Designing an antibody Fv against NrdH-redoxin

The target is NrdH-redoxin from Micromonospora: MITKLFTFGYGQTCPFTGRKLDDHYATITAATEAECTALMVNLFGAGWAFPYDTPEAAGVDRFGLTEHLRLTVGPAADASREAP

The starting Fv, numbered sequentially along each chain: VH: QVQLQESGPGLVKPSETLSLTCTVSGGPVITEDDLLGWIRQPPGKGLEWIGSINYDGFTNYNPSLKSRVTISVDTSKNQFSLKMNSMTAADTAVYYCARFDERGLFYSDGDFPDLKDYWGQGTLVTVSS VL: QSALTQPPSVSGAPGQRVAISCTGSSANSGLLYFVHWYQQLPRTAPKLLIYGNSNRPSGVPDRFSGSQSGTSASLVITGLQPEDEADYFCQSLDTKDGALVFGTGTKVTVL

The two are predicted to dock like this:
């Protein structure tokens, strides 16, 4: 499984809810890097900026970015969170 | 504790406009992470999304209803509202107001903070002459 | 806008396992993102049961589980109880129209 982060960049809004995404990022986990990118494109089209491998590379803490979306697809998607 | 309550007429004549109001108590009507929605359910049938409004006033409507639906928020009254024009018998349904945590719409699998949605009890609206 | 497809009904005896499928329309290219499940007990408002494919809110028994496999999602109830008799709706995104959409609903009957 591969995890990628995607920043939205300036002037983007969520097409589903209208949330302003300027200081937001998405996290996608899938079987391959290409699949992560395809999922991002399916959800947001061209409305995002850059892919990154780690939160540090994306500057999550450095720029105070907020996670808008977290998606896992494939074998890890069948794992439910631990029961209370 | 946050509670939602629908109010409005139970009977509407064909071609007239439905106006419903949802009053929120126990907290502010909307915060940055909230999405306010209207959902309906014809008797004995399934749920149909009508539309939603976010903190900034962005509305998102069911495409099949979009031409006759307006959702709005009045923060001074702690309420949000549904207006639906040109009512017909097919619009007879239980109408629900709800408040969702927008973050829950975009999170899959893994460790995530507990999320709650809030729904009114529903109000039956009958369209009849 | 097309509803997500669910079987109209499923049934099981107490203690058994039932599964409810949820499939996307052709308009969504058959791919489901972020599937949520609602339970609606008779004459009550819907209640969030599963969010984000598999997450259980506090207060939801661990006999309810959700999964997603690209073009379909599943809600599984193990150890079926009489109080599980209800309607169940999936909900997800319509990526073509940028909208939210419910499934057609499934009545679970406990025999």
């Amino acid at each position: 499984m591969i995890t990628k982060l995607f920043t939205f960049g300036y002037g983007q809004t969520c097409p589903f809810t209208g949330r302003k995404l300027d200081d937001h990022y998405a996290t996608i986990t899938a079987a391959t890097e290409a699949e992560c990118t395809a999922l991002m494109v399916n959800l947001f089209g061209a409305g995002w900026a850059f892919p990154y491998d780690t939160p540090e590379a994306a500057g999550v803490d450095r720029f105070g970015l907020t996670e808008h979306l977290r998606l896992t697809v494939g074998p890890a998607a069948d794992a439910s969170r631990e029961a209370p | 504790q946050v509670q939602l309550q629908e109010s409005g007429p139970g009977l509407v004549k064909p071609s007239e406009t439905l106006s419903l109001t949802c009053t929120v108590s126990g907290g502010p009507v909307i915060t940055e992470d909230d999405l306010l929605g209207w959902i309906r359910q014809p008797p004995g049938k399934g749920l149909e999304w009508i539309g939603s409004i976010n903190y900034d006033g962005f509305t998102n409507y069911n495409p099949s209803l979009k031409s006759r639906v307006t959702i709005s928020v009045d923060t001074s009254k702690n309420q949000f509202s549904l207006k639906m024009n040109s009512m017909t018998a097919a619009d007879t349904a239980v109408y629900y107001c709800a408040r969702f945590d927008e973050r829950g719409l975009f999170y899959s699998d893994g460790d995530f903070p507990d999320l709650k949605d809030y729904w009114g009890q529903g109000t039956l609206v009958t369209v009849s002459s | 806008q097309s509803a997500l497809t669910q079987p109209p009904s499923v049934s099981g005896a107490p203690g058994q396992r039932v599964a409810i499928s949820c499939t996307g329309s052709s308009a969504n290219s058959g791919l489901l993102y972020f599937v949520h499940w609602y339970q609606q007990l008779p004459r009550t408002a819907p209640k969030l049961l599963i969010y984000g494919n598999s997450n259980r809110p506090s207060g939801v028994p661990d006999r309810f589980s959700g999964s997603q496999s690209g073009t379909s999602a599943s809600l599984v109830i193990t150890g079926l109880q009489p109080e599980d008799e209800a309607d169940y709706f999936c909900q997800s995104l319509d990526t073509k129209d940028g909208a939210l959409v419910f499934g057609t609903g499934t009545k679970v009957t406990v025999l």

All structures and effects on binding described here are computed predictions, not measurements.

1. The predicted interface for light G98K is likely better than that of the starting design. The CDR-L3 glycine only grazes target Pro15 and Phe16. Lysine lies against both and hydrogen-bonds to the backbone of target Asn42 and Leu43, presumably because it is long enough to cross the loop and offer its amine to the helix. The change is kept.

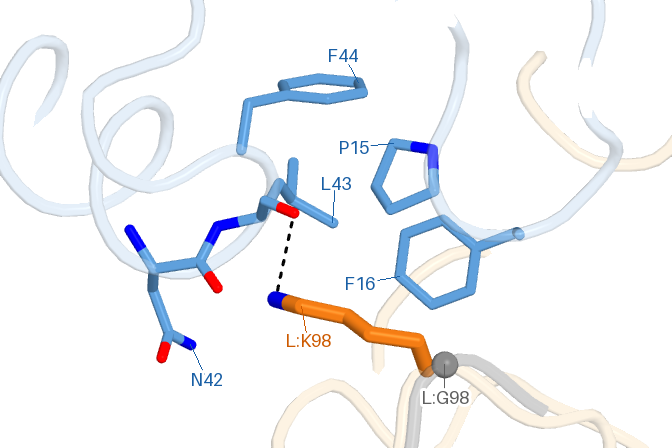
Light G98K near target Pro15, Phe16, Asn42 and Leu43, with the old side chain gray, the new one orange and target residues blue. Here and below, any dashes link polar atoms that lie close in one sampled model; the text counts only contacts that most of the models share.

2. With heavy L105Y/F106E and light F34V/T95F in place, predicted engagement is far worse than for the best design so far. Heavy Phe106 in CDR-H3 bridges target Cys14, Phe16, Thr17, His68 and Leu69; glutamate gives up most of that for a salt bridge to target Arg19. Light Val34 loses contact with the target's Leu69–Thr72 strand, the pose shifts, and heavy 106 and Ser108 lose their hydrogen bonds there. Added packing by the new aromatics apparently cannot compensate.

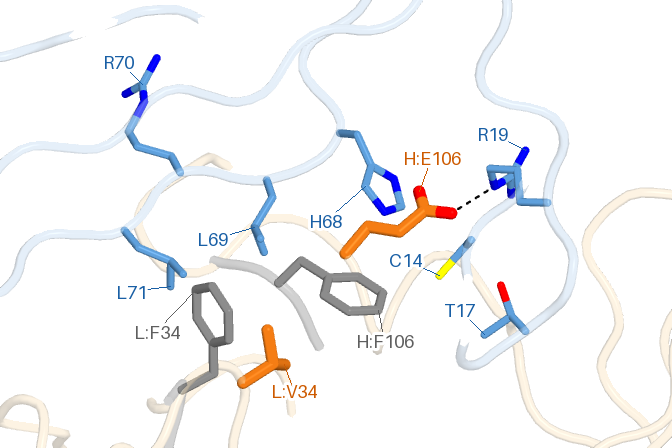
Heavy F106E and light F34V near target Cys14, Thr17, Arg19 and His68 through Leu71.

3. Per the model, heavy D56S with light A99Y probably leaves recognition intact. Heavy 56 in CDR-H2 trades a glancing contact with target Lys20 for one with Gly18, and light 99 in CDR-L3 only brushes target Phe16, even as tyrosine. Both look peripheral, and neither change is kept.

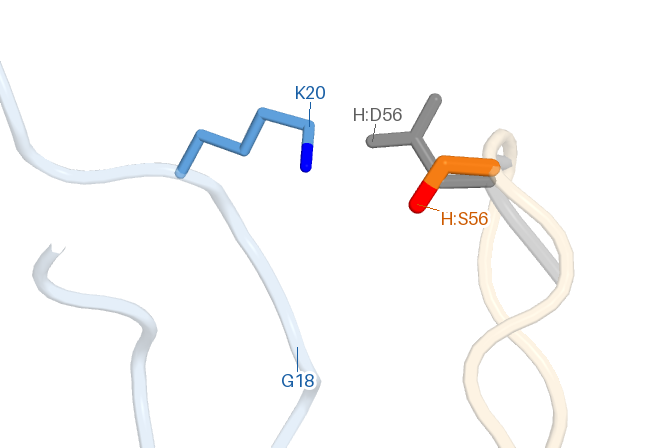
Heavy D56S beside target Gly18 and Lys20.

4. The computed interface for heavy S108T with light L93W is likely better than that of the best design so far. Threonine preserves serine's hydrogen bonds to the backbone of target Arg70 and Thr72, and its branching may favor an extended chain. Light Trp93 covers target Thr17 as well as Phe16. Elsewhere, heavy Asp109 gains a hydrogen bond to target Thr72, and light Thr95 one to target Asn42. Both changes carry forward, though neither can be credited alone.

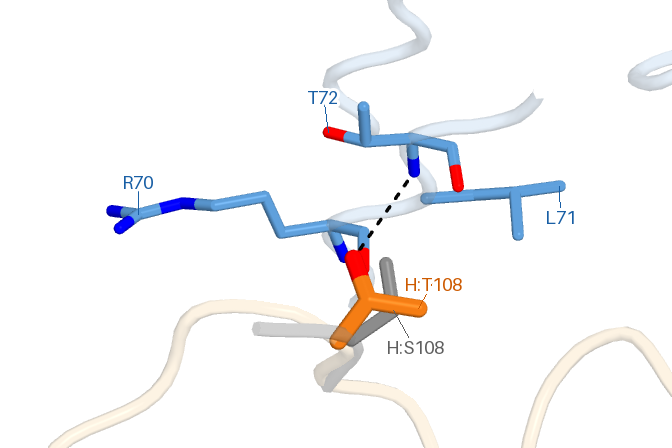
Heavy S108T alongside target Arg70, Leu71 and Thr72.

5. With heavy P28S/K116F and light S29I/W93L, the target is predicted to be engaged less well than by the best design so far. Only light 93 makes steady contact, and as leucine it loses target Thr17. Heavy Asn54 and Asp56 also lose packing on the target's Cys14–Lys20 loop, so the other changes may act indirectly.

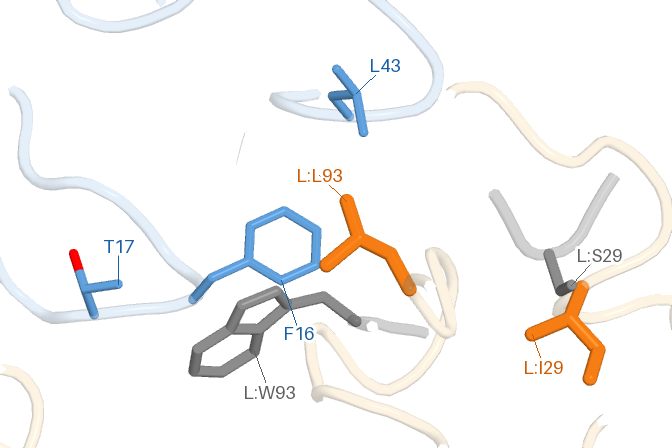
Light W93L/S29I, shown with target Phe16, Thr17 and Leu43.

6. In the model, heavy E32Q/L35W/D109N with light Y33L probably impairs recognition severely. The changed heavy positions retain their contacts. The clearest loss is in CDR-L1, where light Tyr33 rests on target Leu39, Leu43 and Leu71 and hydrogen-bonds to Asn42; leucine, shorter and nonpolar, loses both Leu39 and that bond. CDR-H2 packing against the target loop also thins.

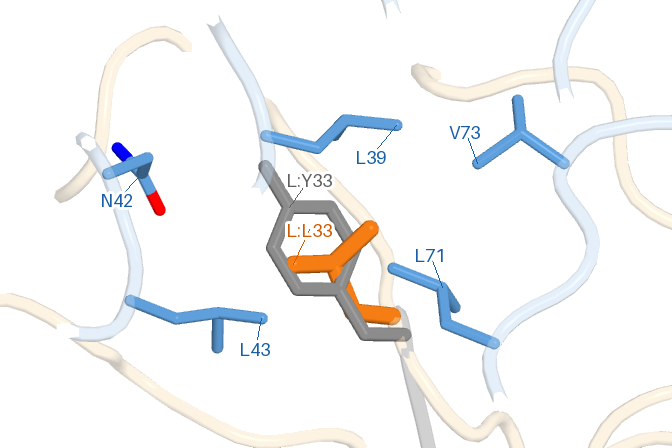
Light Y33L among target Leu39, Asn42, Leu43 and Leu71.

7. The predicted interface for heavy Y107I with light T95G is likely equal to that of the best design so far. Isoleucine drops the tyrosine's hydrogen bonds to target Glu67 but lies against Glu67, Leu69 and Arg70, suggesting that packing matters more here than the hydroxyl. Light Gly95 gives up its hold on target Asn42 and Leu43 with no evident net cost. Neither change is kept.

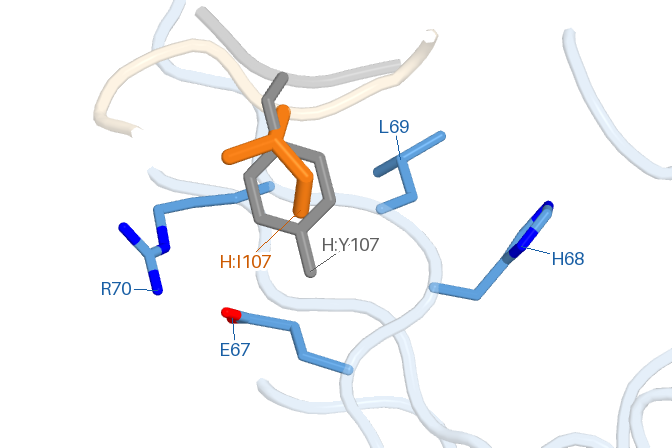
Heavy Y107I beside target Glu67 through Arg70.

8. With heavy F58L/D109N and light Y33L/T95S in place, modelled engagement falls below that of the best design so far. Light Leu33 reaches the target leucines this time but again cannot bond to target Asn42, although light Ser95 still does. Heavy Leu58 loses target Thr17, and heavy Asn109 loses the bond to target Thr72. Any of these could contribute.

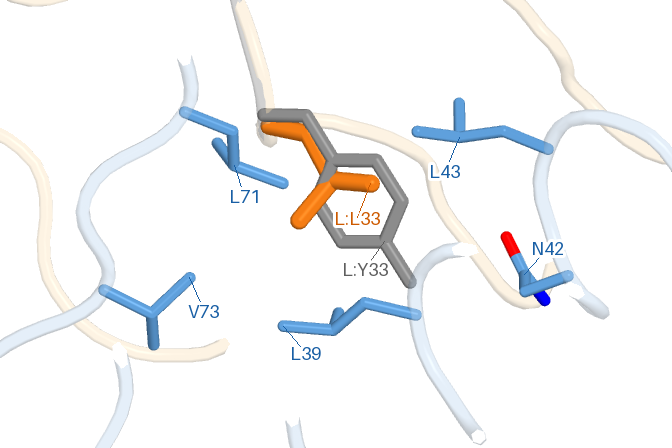
Light Y33L with target Leu39, Asn42, Leu43, Leu71 and Val73.

9. According to the model, heavy L35F/F58W/F106L with light Y33R probably weakens recognition. Heavy Leu106 keeps the backbone bond to target Arg70 but no longer reaches Cys14, Phe16 or Thr17, so the ring seems necessary to span loop and strand. Light Arg33 bonds to target Asn42 but loses Leu43. Heavy Trp58 covers more of the target loop without rescuing the variant.

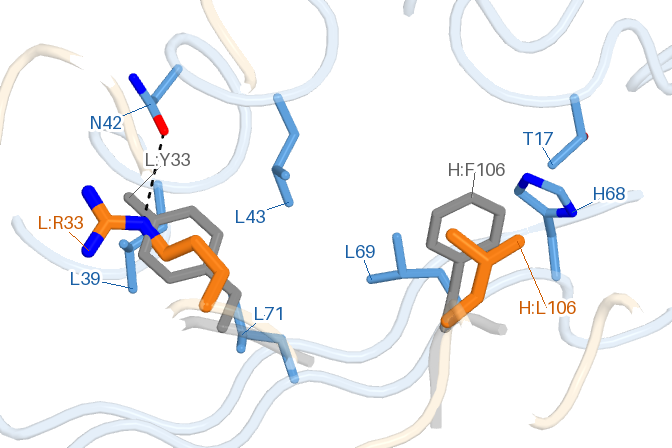
Heavy F106L and light Y33R near target Thr17, Asn42, Leu43, His68 and Leu69.

10. The computed interface for heavy D56W likely matches that of the best design so far. The aspartate, here forming a salt bridge with target Lys20, gives way to a ring lying against target Arg19 and Lys20. Packing along those long side chains may be worth about as much as the charge pair. The aspartate stays.

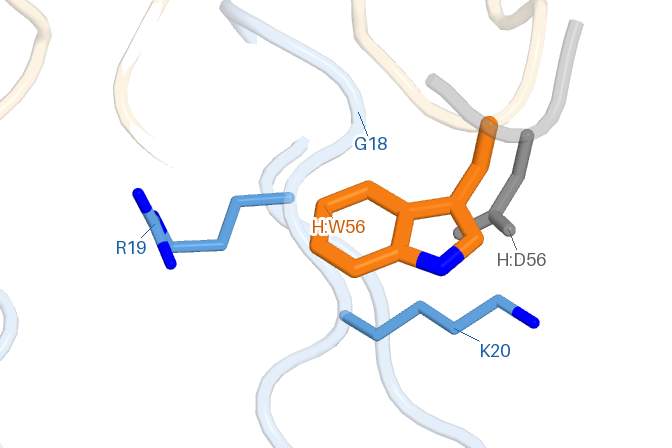
Heavy D56W next to target Gly18, Arg19 and Lys20.

11. With heavy N60H/L105V/T108V and light W93F, the target is expected to be engaged much less well than by the best design so far. Heavy Val108 has threonine's shape without its hydroxyl, and its hydrogen bonds to the target strand all disappear, as does the backbone bond from heavy Phe106 to target Arg70. Heavy His60 and light Phe93 still contact target Phe16, so lost strand pairing is the likeliest explanation.

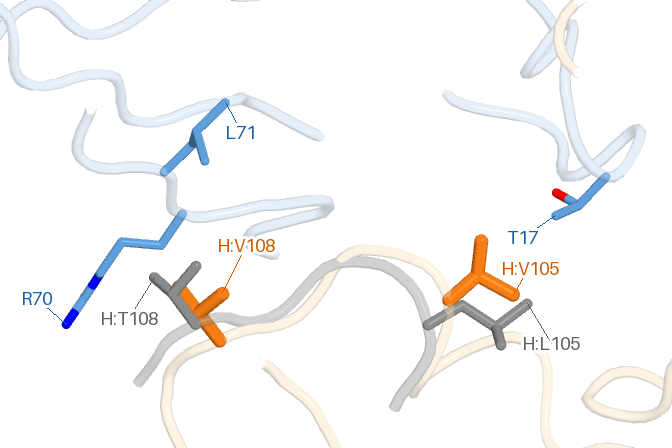
Heavy T108V/L105V near target Thr17, Arg70 and Leu71, with the old binder laid onto the new pose.

12. Per the model, heavy D33E/L105M with light Y33E/F34W probably impairs recognition. Heavy Glu33 preserves its salt bridge to target Arg19, but heavy Glu102 loses its own. Light Glu33 retains only target Leu71, and a carboxylate is plausibly a poor fit for that leucine patch. Light Trp34 adds contact with target Leu43 and a bond to the Arg70 backbone, apparently too little to make up the difference.

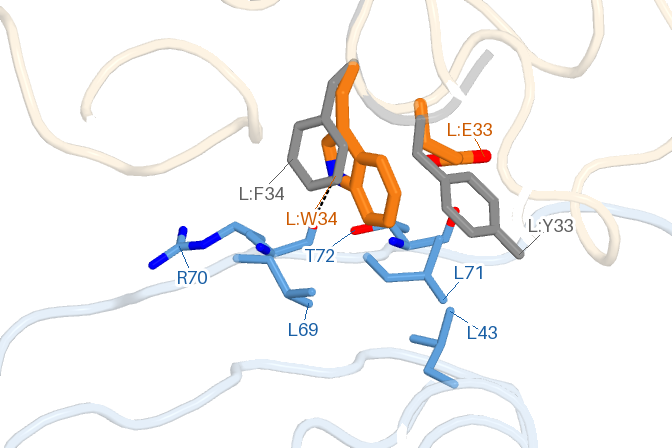
Light F34W/Y33E near target Leu43 and Leu69 through Thr72, with the old binder superposed on the new pose.

13. The predicted interface for heavy N54S/E102D/T108N with light Y33T is likely far poorer than that of the best design so far. Shorter side chains seem to fall out of reach: heavy Ser54 loses bonds to the backbone of target Thr17 and Gly18, heavy Asp102 loses target Thr17, and light Thr33 loses the target helix. Heavy Asn108 keeps its main-chain pairing with target Arg70 but lacks the side-chain bond to it.

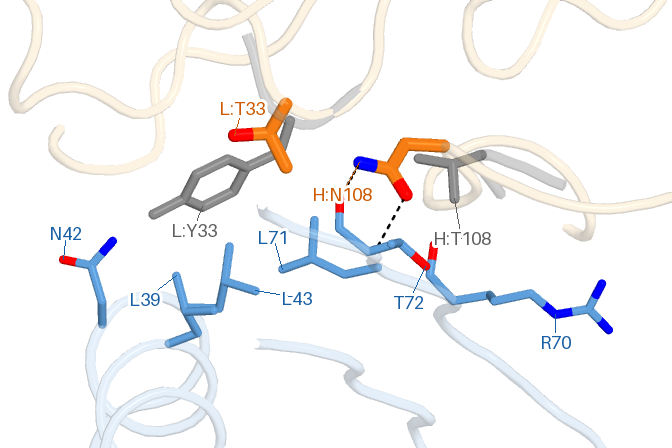
Heavy T108N and light Y33T with target Leu39, Asn42, Leu43 and Arg70 through Thr72.

14. With heavy T108I and light Y33R/T95I/K98Y in place, computed engagement is far worse than for the best design so far. Heavy Ile108 still pairs with target Arg70 through its main chain, but has no hydroxyl to offer the strand. The changed light residues all lose their hydrogen bonds to target Asn42 or Leu43. Much of the packing survives, which points to the missing polar contacts.

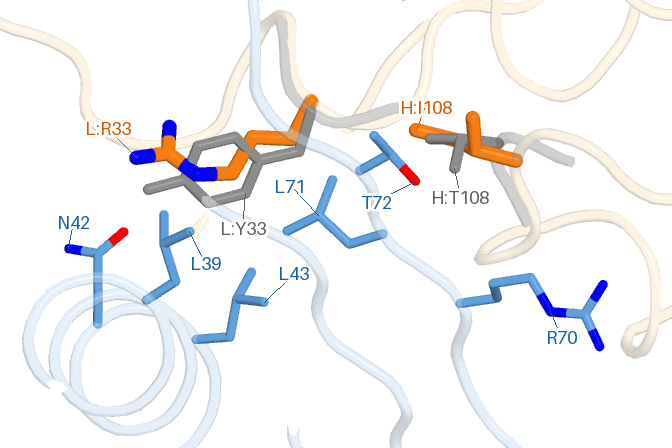
Light Y33R and heavy T108I near target Asn42, Leu43 and Arg70 through Thr72.

15. In the model, heavy D56P/N60F/Y107L with light Y33F probably damages recognition badly. The original side chains make polar contacts with target Lys20, Phe16, Glu67 and Asn42, respectively, and every replacement is nonpolar. The variant cannot be placed reliably on the target, however, so there are no new contacts to explain the result.

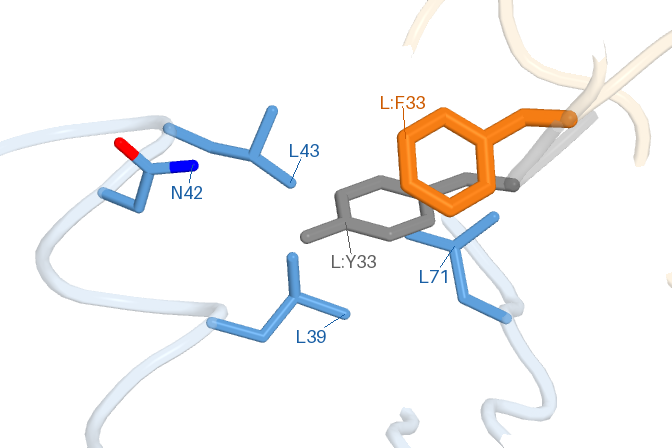
Light Y33F, shown with target Leu39, Asn42, Leu43 and Leu71.

16. The modelled interface for heavy Y107F/K116E with light L32F/W93L is likely better than that of the best design so far. Heavy Phe107 gives up hydrogen bonding to target Glu67 and lies along the whole stretch from Glu67 to Arg70. Heavy Asp109 gains a backbone bond to target Arg70, and light Lys98 regains its bond to target Asn42, while light Leu93 loses target Thr17. Heavy Glu116 and light Phe32 make no stable contact. The broader packing is a plausible cause, though not isolated, and all four changes are kept.

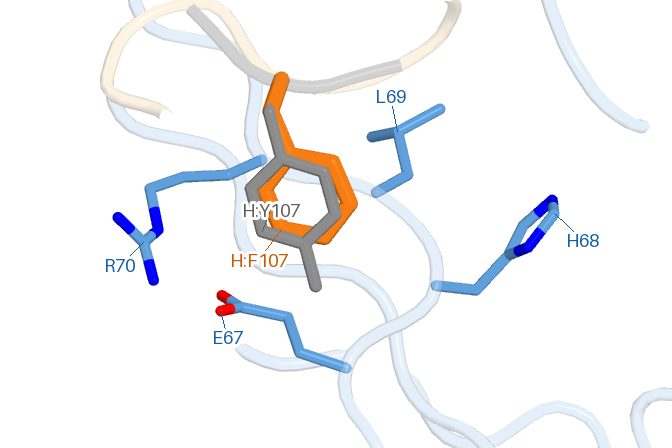
Heavy Y107F beside target Glu67, His68, Leu69 and Arg70.

17. With heavy L105F/T108S, the target is predicted to be engaged less well than by the best design so far. Serine keeps the strand hydrogen bonds but loses packing on target Leu71, and neighboring heavy Asp109 loses its bonds to target Arg70 and Thr72. This hints that threonine's methyl helps seat the segment, although heavy Phe105, which finds no steady partner, could also be responsible.

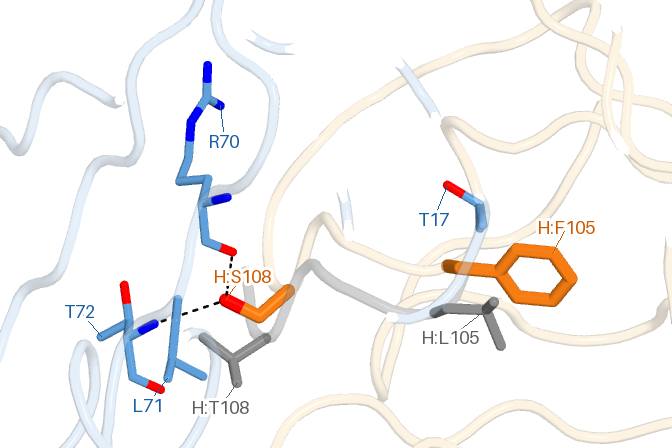
Heavy T108S/L105F near target Thr17, Arg70, Leu71 and Thr72.

18. Per the model, heavy F107A probably impairs recognition sharply. Alanine loses all the packing from target Glu67 to Arg70, and both flanking residues, heavy Phe106 and Thr108, lose their main-chain bonds to target Arg70. Since this is a single change, and isoleucine was tolerated in variant 7, a bulky side chain here probably holds CDR-H3 against the strand.

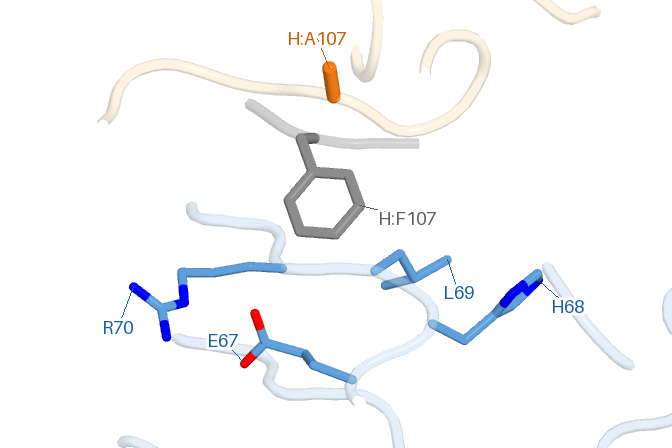
Heavy F107A with target Glu67 through Arg70.

Variant 16 is the best overall, with a confidently modelled interface and predicted binding far better than at the start. It carries heavy Y107F/S108T/K116E and light L32F/G98K: VH: QVQLQESGPGLVKPSETLSLTCTVSGGPVITEDDLLGWIRQPPGKGLEWIGSINYDGFTNYNPSLKSRVTISVDTSKNQFSLKMNSMTAADTAVYYCARFDERGLFFTDGDFPDLEDYWGQGTLVTVSS VL: QSALTQPPSVSGAPGQRVAISCTGSSANSGLFYFVHWYQQLPRTAPKLLIYGNSNRPSGVPDRFSGSQSGTSASLVITGLQPEDEADYFCQSLDTKDKALVFGTGTKVTVL

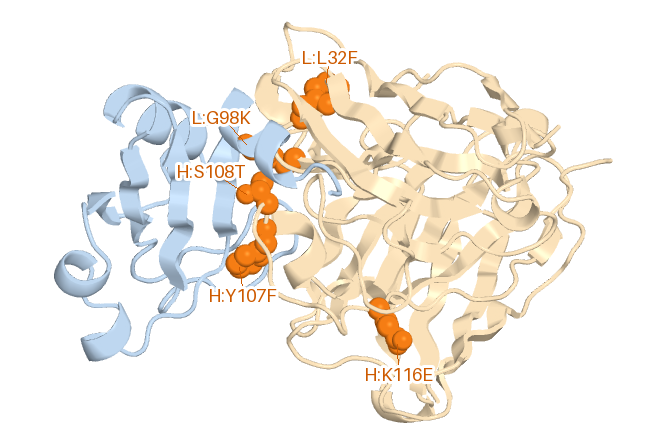
The final complex, with the target pale blue, the binder pale orange and side chains that differ from the start as orange spheres.

The predictions favor a binder that pairs CDR-H3 with the target's Leu69–Thr72 strand while holding the nearby loop and helix. That means phenylalanine at heavy 106 to span loop and strand, a bulky hydrophobic residue at heavy 107, and a small hydroxyl-bearing residue, probably best threonine, at heavy 108. At the helix they favor tyrosine at light 33, which combines leucine packing with a bond to target Asn42, and lysine at light 98 to reach the target backbone. Light Phe34 adds aromatic packing on the strand. On the loop, the best design retains acidic heavy Asp33 and Glu102 against target Arg19, with the amides of heavy Asn54 and Asn60 bonding to the target backbone. Heavy 56 and light 93, 95 and 99 appear more tolerant.

The clearest thing to avoid is truncating heavy 107. Every variant that replaces heavy Phe106 or light Tyr33, or removes the hydroxyl at heavy 108, is also predicted to bind worse, though those changes always come with others. Extra aromatic bulk elsewhere does not appear to make up for losing these anchors.